# Nanobody mutants against a Cyclobacteriaceae 8-oxo-dGTP diphosphatase

Target, 8-oxo-dGTP diphosphatase: MNKIIPVSCAVIFFQDKILAVRRSPQMPLAGFWEFPGGKVEKAESAQQCLQREILEELNLKIQIGNELPLSEHSYIEGITIQLIPFLAQINSGEITLLEHDKYLWLGVNELFEVNWAIADIPIVQYLKENWTELITD

Starting nanobody, numbered sequentially: EVQLVESGGGLVQPGGSLTLSCAASGSTFGIILTAWYRQAPGKKRELVAGIFDNGDTFYMDSVKGRFTISRDNAKNSVYLQMNSLRAEDTAVYYCAALRRLGLDIIDYWGQGTLVTVSS

In silico complex, binder last:
Amino acid sequence: MNKIIPVSCAVIFFQDKILAVRRSPQMPLAGFWEFPGGKVEKAESAQQCLQREILEELNLKIQIGNELPLSEHSYIEGITIQLIPFLAQINSGEITLLEHDKYLWLGVNELFEVNWAIADIPIVQYLKENWTELITD
Amino acid sequence: EVQLVESGGGLVQPGGSLTLSCAASGSTFGIILTAWYRQAPGKKRELVAGIFDNGDTFYMDSVKGRFTISRDNAKNSVYLQMNSLRAEDTAVYYCAALRRLGLDIIDYWGQGTLVTVSS
């Protein structure tokens, strides 16, 4: 038996930079940086999940763009986490940190100047390798 | 961190019933799945049943209709009601939890409780 748990996240970009958020001291793994997002619930799409999570976490409405390569990882036998990243742009709102304690807009040469959570690292590496096609263009 | 403690194992005759309990303590925020696994002597550990944070449940085929997983949020506990037990259900039963921290997943395990189904 194999149960798949989908998790979605948003790579929000603006003017040749992407948005990173830092986990607050009240959160587990405090001080690590991540892309915002969450677990896709039953009866919602990955895109609906992102709209909900980004509004809850940052008070933003976003336009969701291309899906980036998904990855799968089996942390325990029979359970697979499916991570689904999307490019996104802000439609409206001002960043309000409702769960995180800091944010940064990172350009390509700044990506590894922060301590990323482990699950986010493959996404960051993919962005660095494909930056012109994904973020600059 | 999360600590998981199983209880309720023991010796039971075929056709009998047992209720296993998994009590969670510590930093339980962010648990998205609690599951029961079992490992019989000389066999690989296998997924038996699980319950998601939204209440959805699932079962391996051989236990459907006999086992029921449930949760009591007030006690931070998950239960496995095992009915119509068979000799092949003999195993050490483990509680496992998956905790989501941002995009990271951390797995936690209890020490196990022995269930023996024997005449």

All structures and effects described here were computed, and binding was never measured.

## L98W and I105M

Together, L98W and I105M lowered predicted affinity. In the starting nanobody's CDR3, L98 lay against target I76 and I79, and I105 against target Y75 and I81. The mutant could not be placed reliably on the target. Tryptophan may have crowded this hydrophobic patch, but neither edit was tested alone.

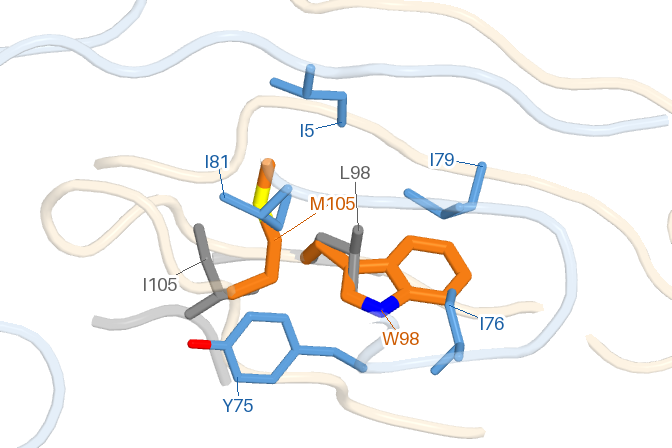
L98W and I105M overlaid on the parent pose near target Y75, I76, I79 and I81, with old side chains gray, new ones orange and target residues blue. Only one of the repeated predictions is pictured each time, with dashes for its possible hydrogen bonds; some don't hold up in repeat predictions, and the text doesn't count them.

## L33V and F52I

With L33V and F52I, predicted affinity rose sharply. In CDR1, V33 kept leucine's contact with target I79 and added I5; in CDR2, I52 retained target K3 but gave up I5. Nanobody F58 also reached target I79, R100 reached target V7, and L98 exchanged target I79 for I81. The smaller side chains may have let the surfaces settle together. This mutant became the parent sequence.

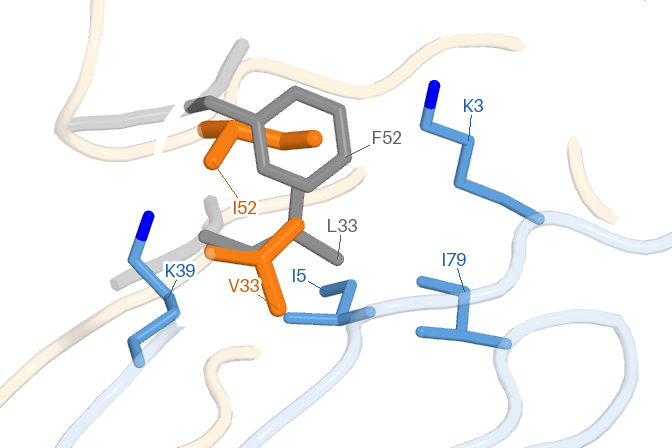
L33V and F52I beside target K3, I5, K39 and I79.

## L98Y

L98Y was expected to hurt severely. Leucine had nestled among target Y75, I76 and I81, whereas the mutant had no dependable binding orientation. A larger ring with a polar hydroxyl probably fitted this nonpolar space poorly.

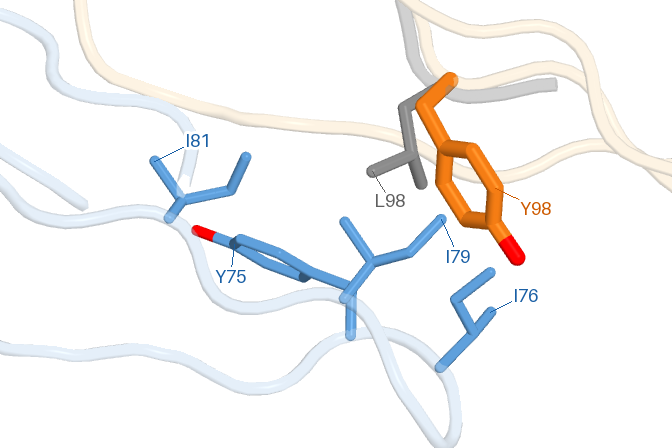
L98Y among target Y75, I76, I79 and I81.

## L103W

Predicted affinity fell steeply with L103W in CDR3. Leucine contacted target C9, L83 and D120. Tryptophan kept these, added target V7, E34, F35 and G37, and hydrogen-bonded to E34 and the F35 backbone. The added contacts did not explain the loss, although the bulky indole may have strained the fit.

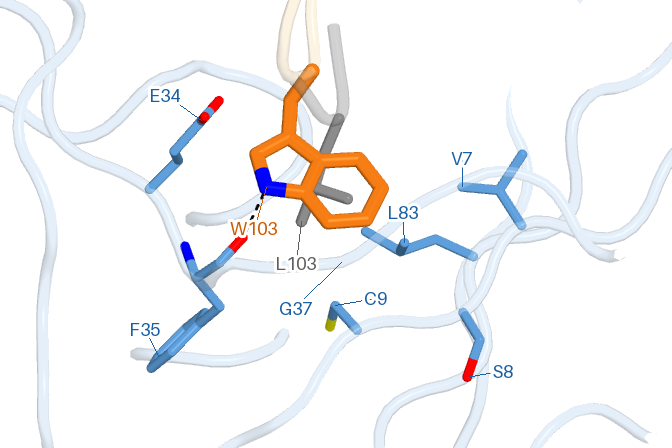
L103W with target V7, C9, E34, F35, G37 and L83.

## R100E and I105K

The CDR3 pair R100E and I105K caused a large fall in predicted affinity. R100 had rested against target V7 and G38, and I105 against target Y75 and I81; the mutant's placement was uncertain. Either reversing a charge or introducing one into a hydrophobic contact could have been responsible.

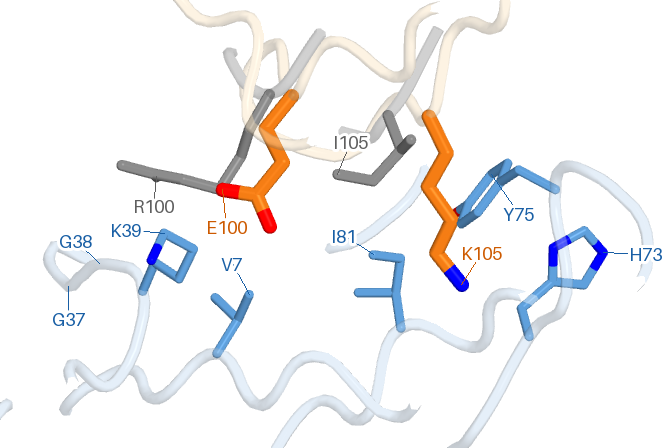
R100E and I105K overlaid on the parent pose near target V7, G38, Y75 and I81.

## Y59Q and I105Y

Combining Y59Q with I105Y was expected to hurt considerably. Nanobody position 59 only grazed target M1 with either side chain. Y105 kept target Y75 and I81 and reached V7, which nanobody R100 no longer contacted. The ring may have displaced that arginine, though its effect was not isolated.

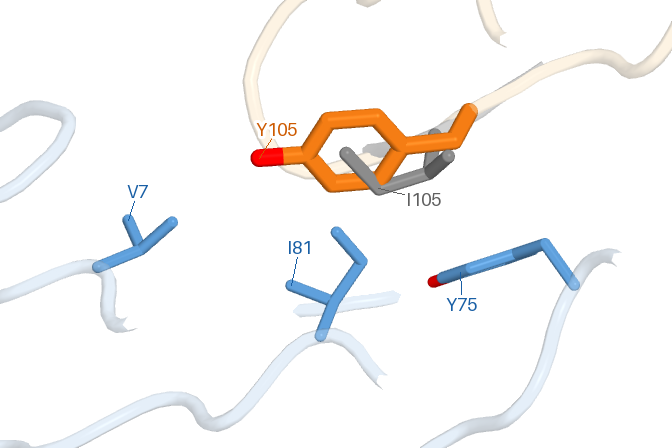
I105Y beside target V7, Y75 and I81.

## I52Y and R99Q

Predicted affinity rose with I52Y and R99Q. Tyrosine moved the contact at position 52 from target K3 to I5, plausibly providing a better hydrophobic match. In CDR3, R99 had only brushed target P28, and Q99 had no persistent partner. Either edit could have supplied the gain, and both entered the parent sequence.

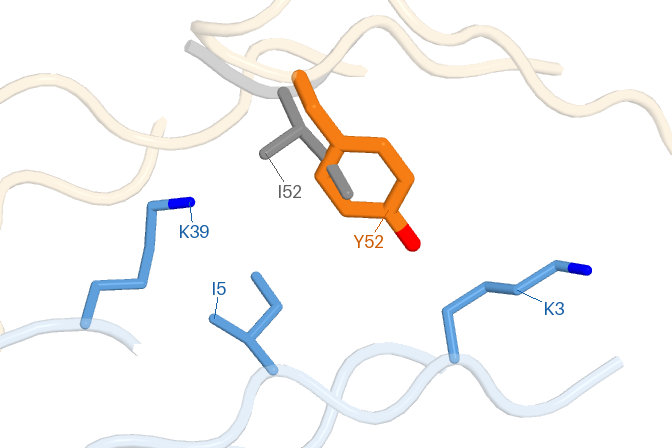
I52Y near target K3, I5 and K39.

## D53Q and D104M

D53Q with D104M lowered predicted affinity greatly. D53 had formed a salt bridge with target K39, which glutamine scarcely reached. D104 had paired with target R23 and hydrogen-bonded to the A119 backbone, whereas methionine lay against target L29. Nanobody L101 also lost its backbone hydrogen bond to R23. These polar interactions apparently outweighed any repulsion between the aspartates and nearby target E41 and D120.

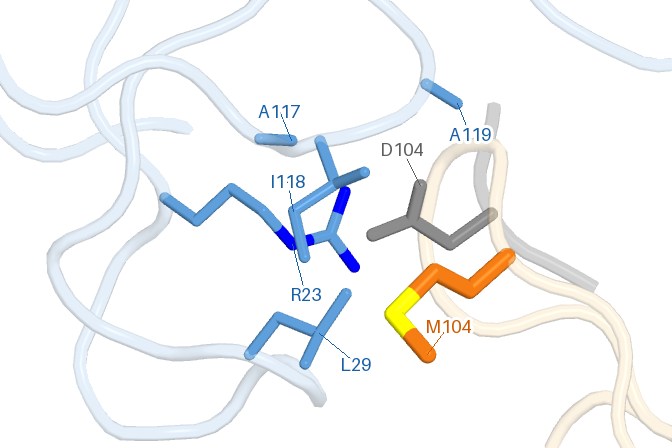
D104M with target R23, L29 and A119.

## N54D

The CDR2 edit N54D was expected to hurt badly. Asparagine made only glancing contact with target K42, while aspartate placed a negative charge near target E41. The salt bridge from nanobody D104 to target R23 also disappeared. Repulsion was a plausible cause, especially with nanobody D53 already close to E41.

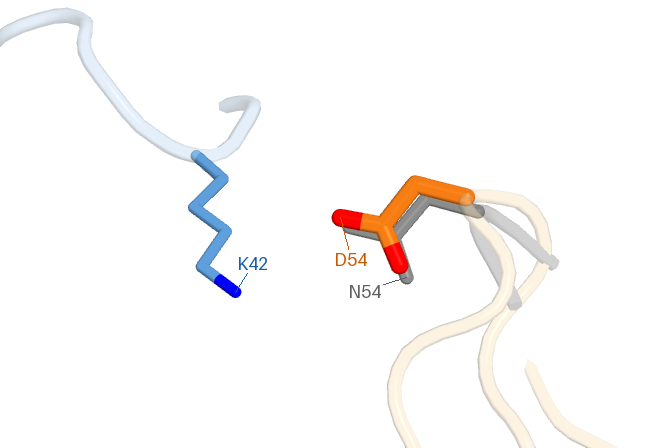
N54D beside target K42.

## Y52R and L98I

Predicted affinity dropped sharply for Y52R with L98I. Y52 had contacted target I5, and L98 target I76 and I81, but no reliable complex emerged for the mutant. A charge beside I5 or altered branching at nanobody position 98 might each have disrupted packing.

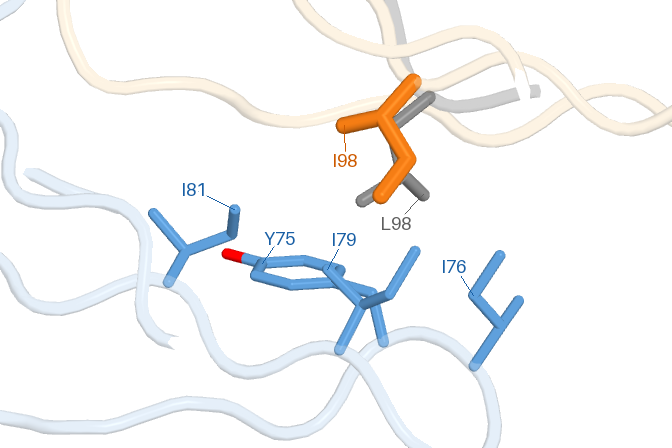
L98I among target Y75, I76, I79 and I81.

## L101I

L101I, in CDR3, was expected to help. Isoleucine preserved the contact with target P28 and the hydrogen bond from its own backbone to target R23, and it now also leaned against R23. Branching nearer the backbone may have suited this surface, even though nanobody F58 lost contact with target I79. The edit was kept in the parent sequence.

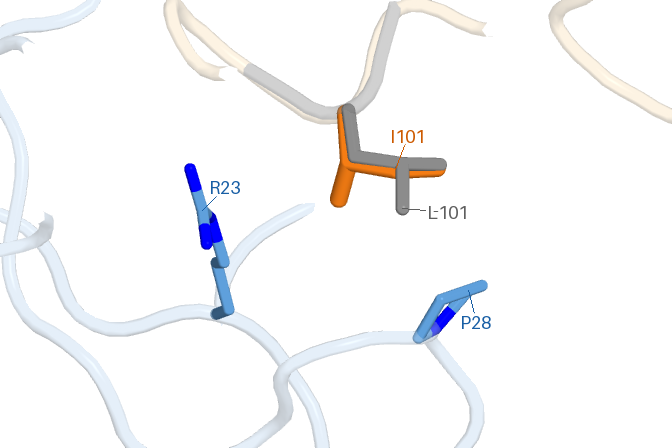
L101I beside target R23 and P28.

## D104N and I105P

A large fall in predicted affinity followed D104N and I105P. Asparagine kept the hydrogen bond to the target A119 backbone and added others to target Y75 and D120, but lost the R23 salt bridge. Proline still met target Y75 and I81, while nanobody I101 stopped leaning on R23. The missing charge, proline's backbone constraint or both could have accounted for the result.

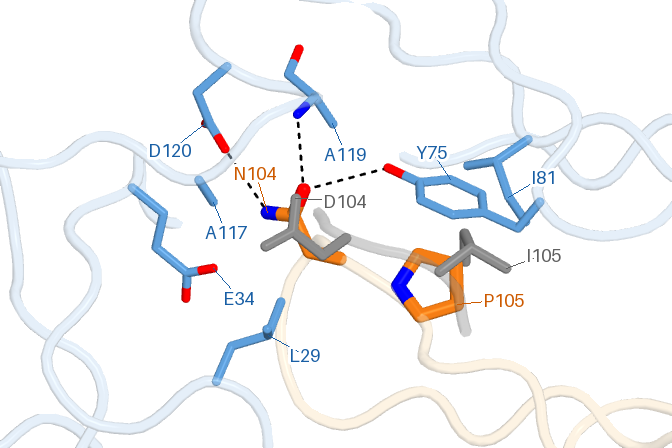
D104N and I105P with target Y75, I81, A117, A119 and D120.

## F58V

F58V, in CDR2, was expected to hurt substantially. Phenylalanine had covered target M1 and K3, whereas valine only skimmed M1. Nanobody V33 also lost target I5, and D107 lost target I76. Despite some new contacts elsewhere, this suggested that the ring helped seat the wider interface.

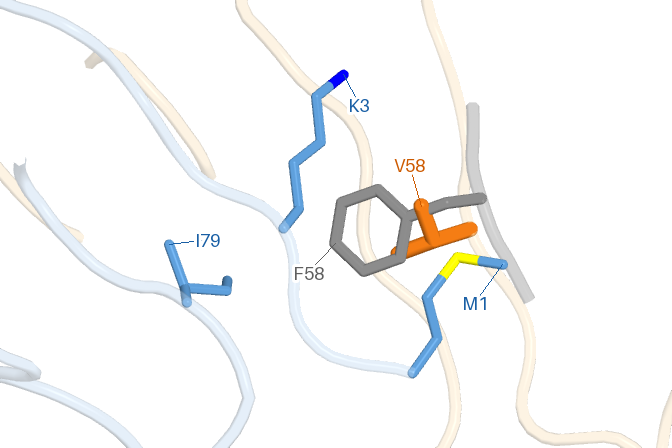
F58V near target M1, K3 and I79.

## D104W

With D104W alone, predicted affinity fell markedly. Tryptophan lay against target L29, A117 and I118, giving up the salt bridge to target R23 and the hydrogen bond to the A119 backbone. Hydrophobic contact seemed a poor substitute for those interactions.

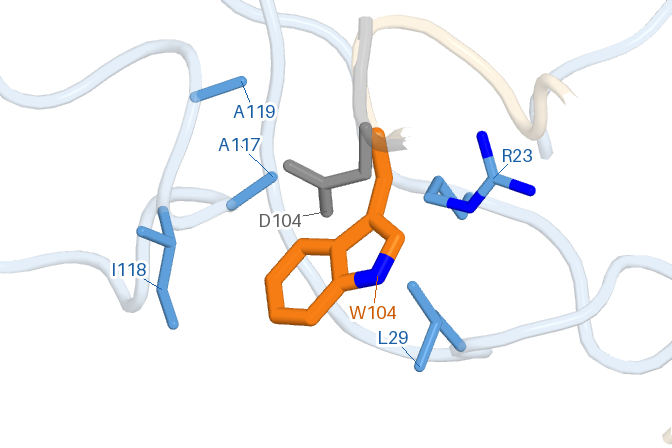
D104W with target R23, L29, A117, I118 and A119.

## Y59V and L98F

Y59V and L98F together brought a steep fall in predicted affinity. V59 lost tyrosine's marginal contact with target M1, while F98 kept target I76 and added I79. However, nanobody V33 lost I79, and nanobody L47 and F58 both lost M1. The ring may have shifted neighbouring contacts, but the edits' effects could not be separated.

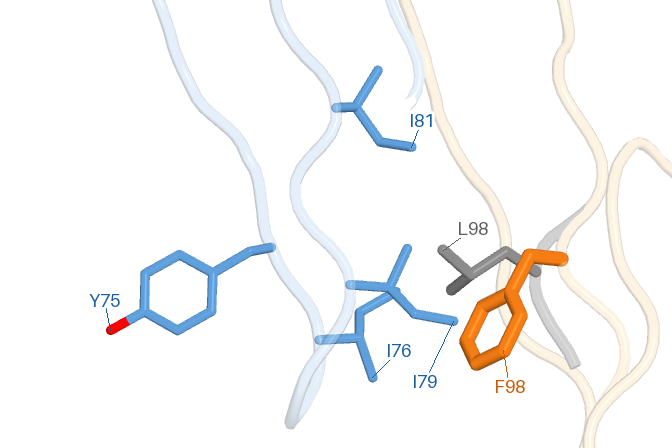
L98F among target Y75, I76, I79 and I81.

## Final sequence and target preferences

The best design carried L33V, F52Y (by way of isoleucine), R99Q and L101I. Its interface was modelled with confidence, and its predicted affinity was far above that of the start.

Final nanobody: EVQLVESGGGLVQPGGSLTLSCAASGSTFGIIVTAWYRQAPGKKRELVAGIYDNGDTFYMDSVKGRFTISRDNAKNSVYLQMNSLRAEDTAVYYCAALQRIGLDIIDYWGQGTLVTVSS

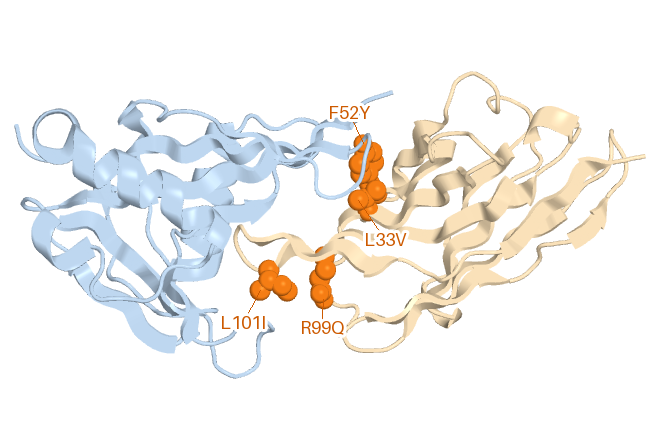
The final complex, with the target pale blue, the nanobody pale orange and side chains differing from the start as orange spheres.

The predictions favored aliphatic nanobody side chains on the target's hydrophobic surfaces: I32 and V33 at I5, L98 at I76, I101 at P28, L103 at C9 and L83, and I105 at Y75 and I81. An aromatic ring was preferred at nanobody position 58, against target M1 and K3. Nanobody Y52 fitted against I5, although it, like V33, was only assessed alongside another edit. Framework Y37, L47 and W109 completed the contact along target residues 76 to 79.

The favored charges were nanobody D53, D56 and D104, facing target K39, K42 and R23, respectively. Support was strongest for D104, since every mutant replacing it fared much worse; D56 was never varied. The predictions argued against aromatic bulk at nanobody positions 98 and 103, shrinking F58, and adding a negative charge at 54. Replacing I105 was also disfavored, though only in paired edits. Overall, they favored matching side-chain shape and preserving salt bridges over simply adding contacts.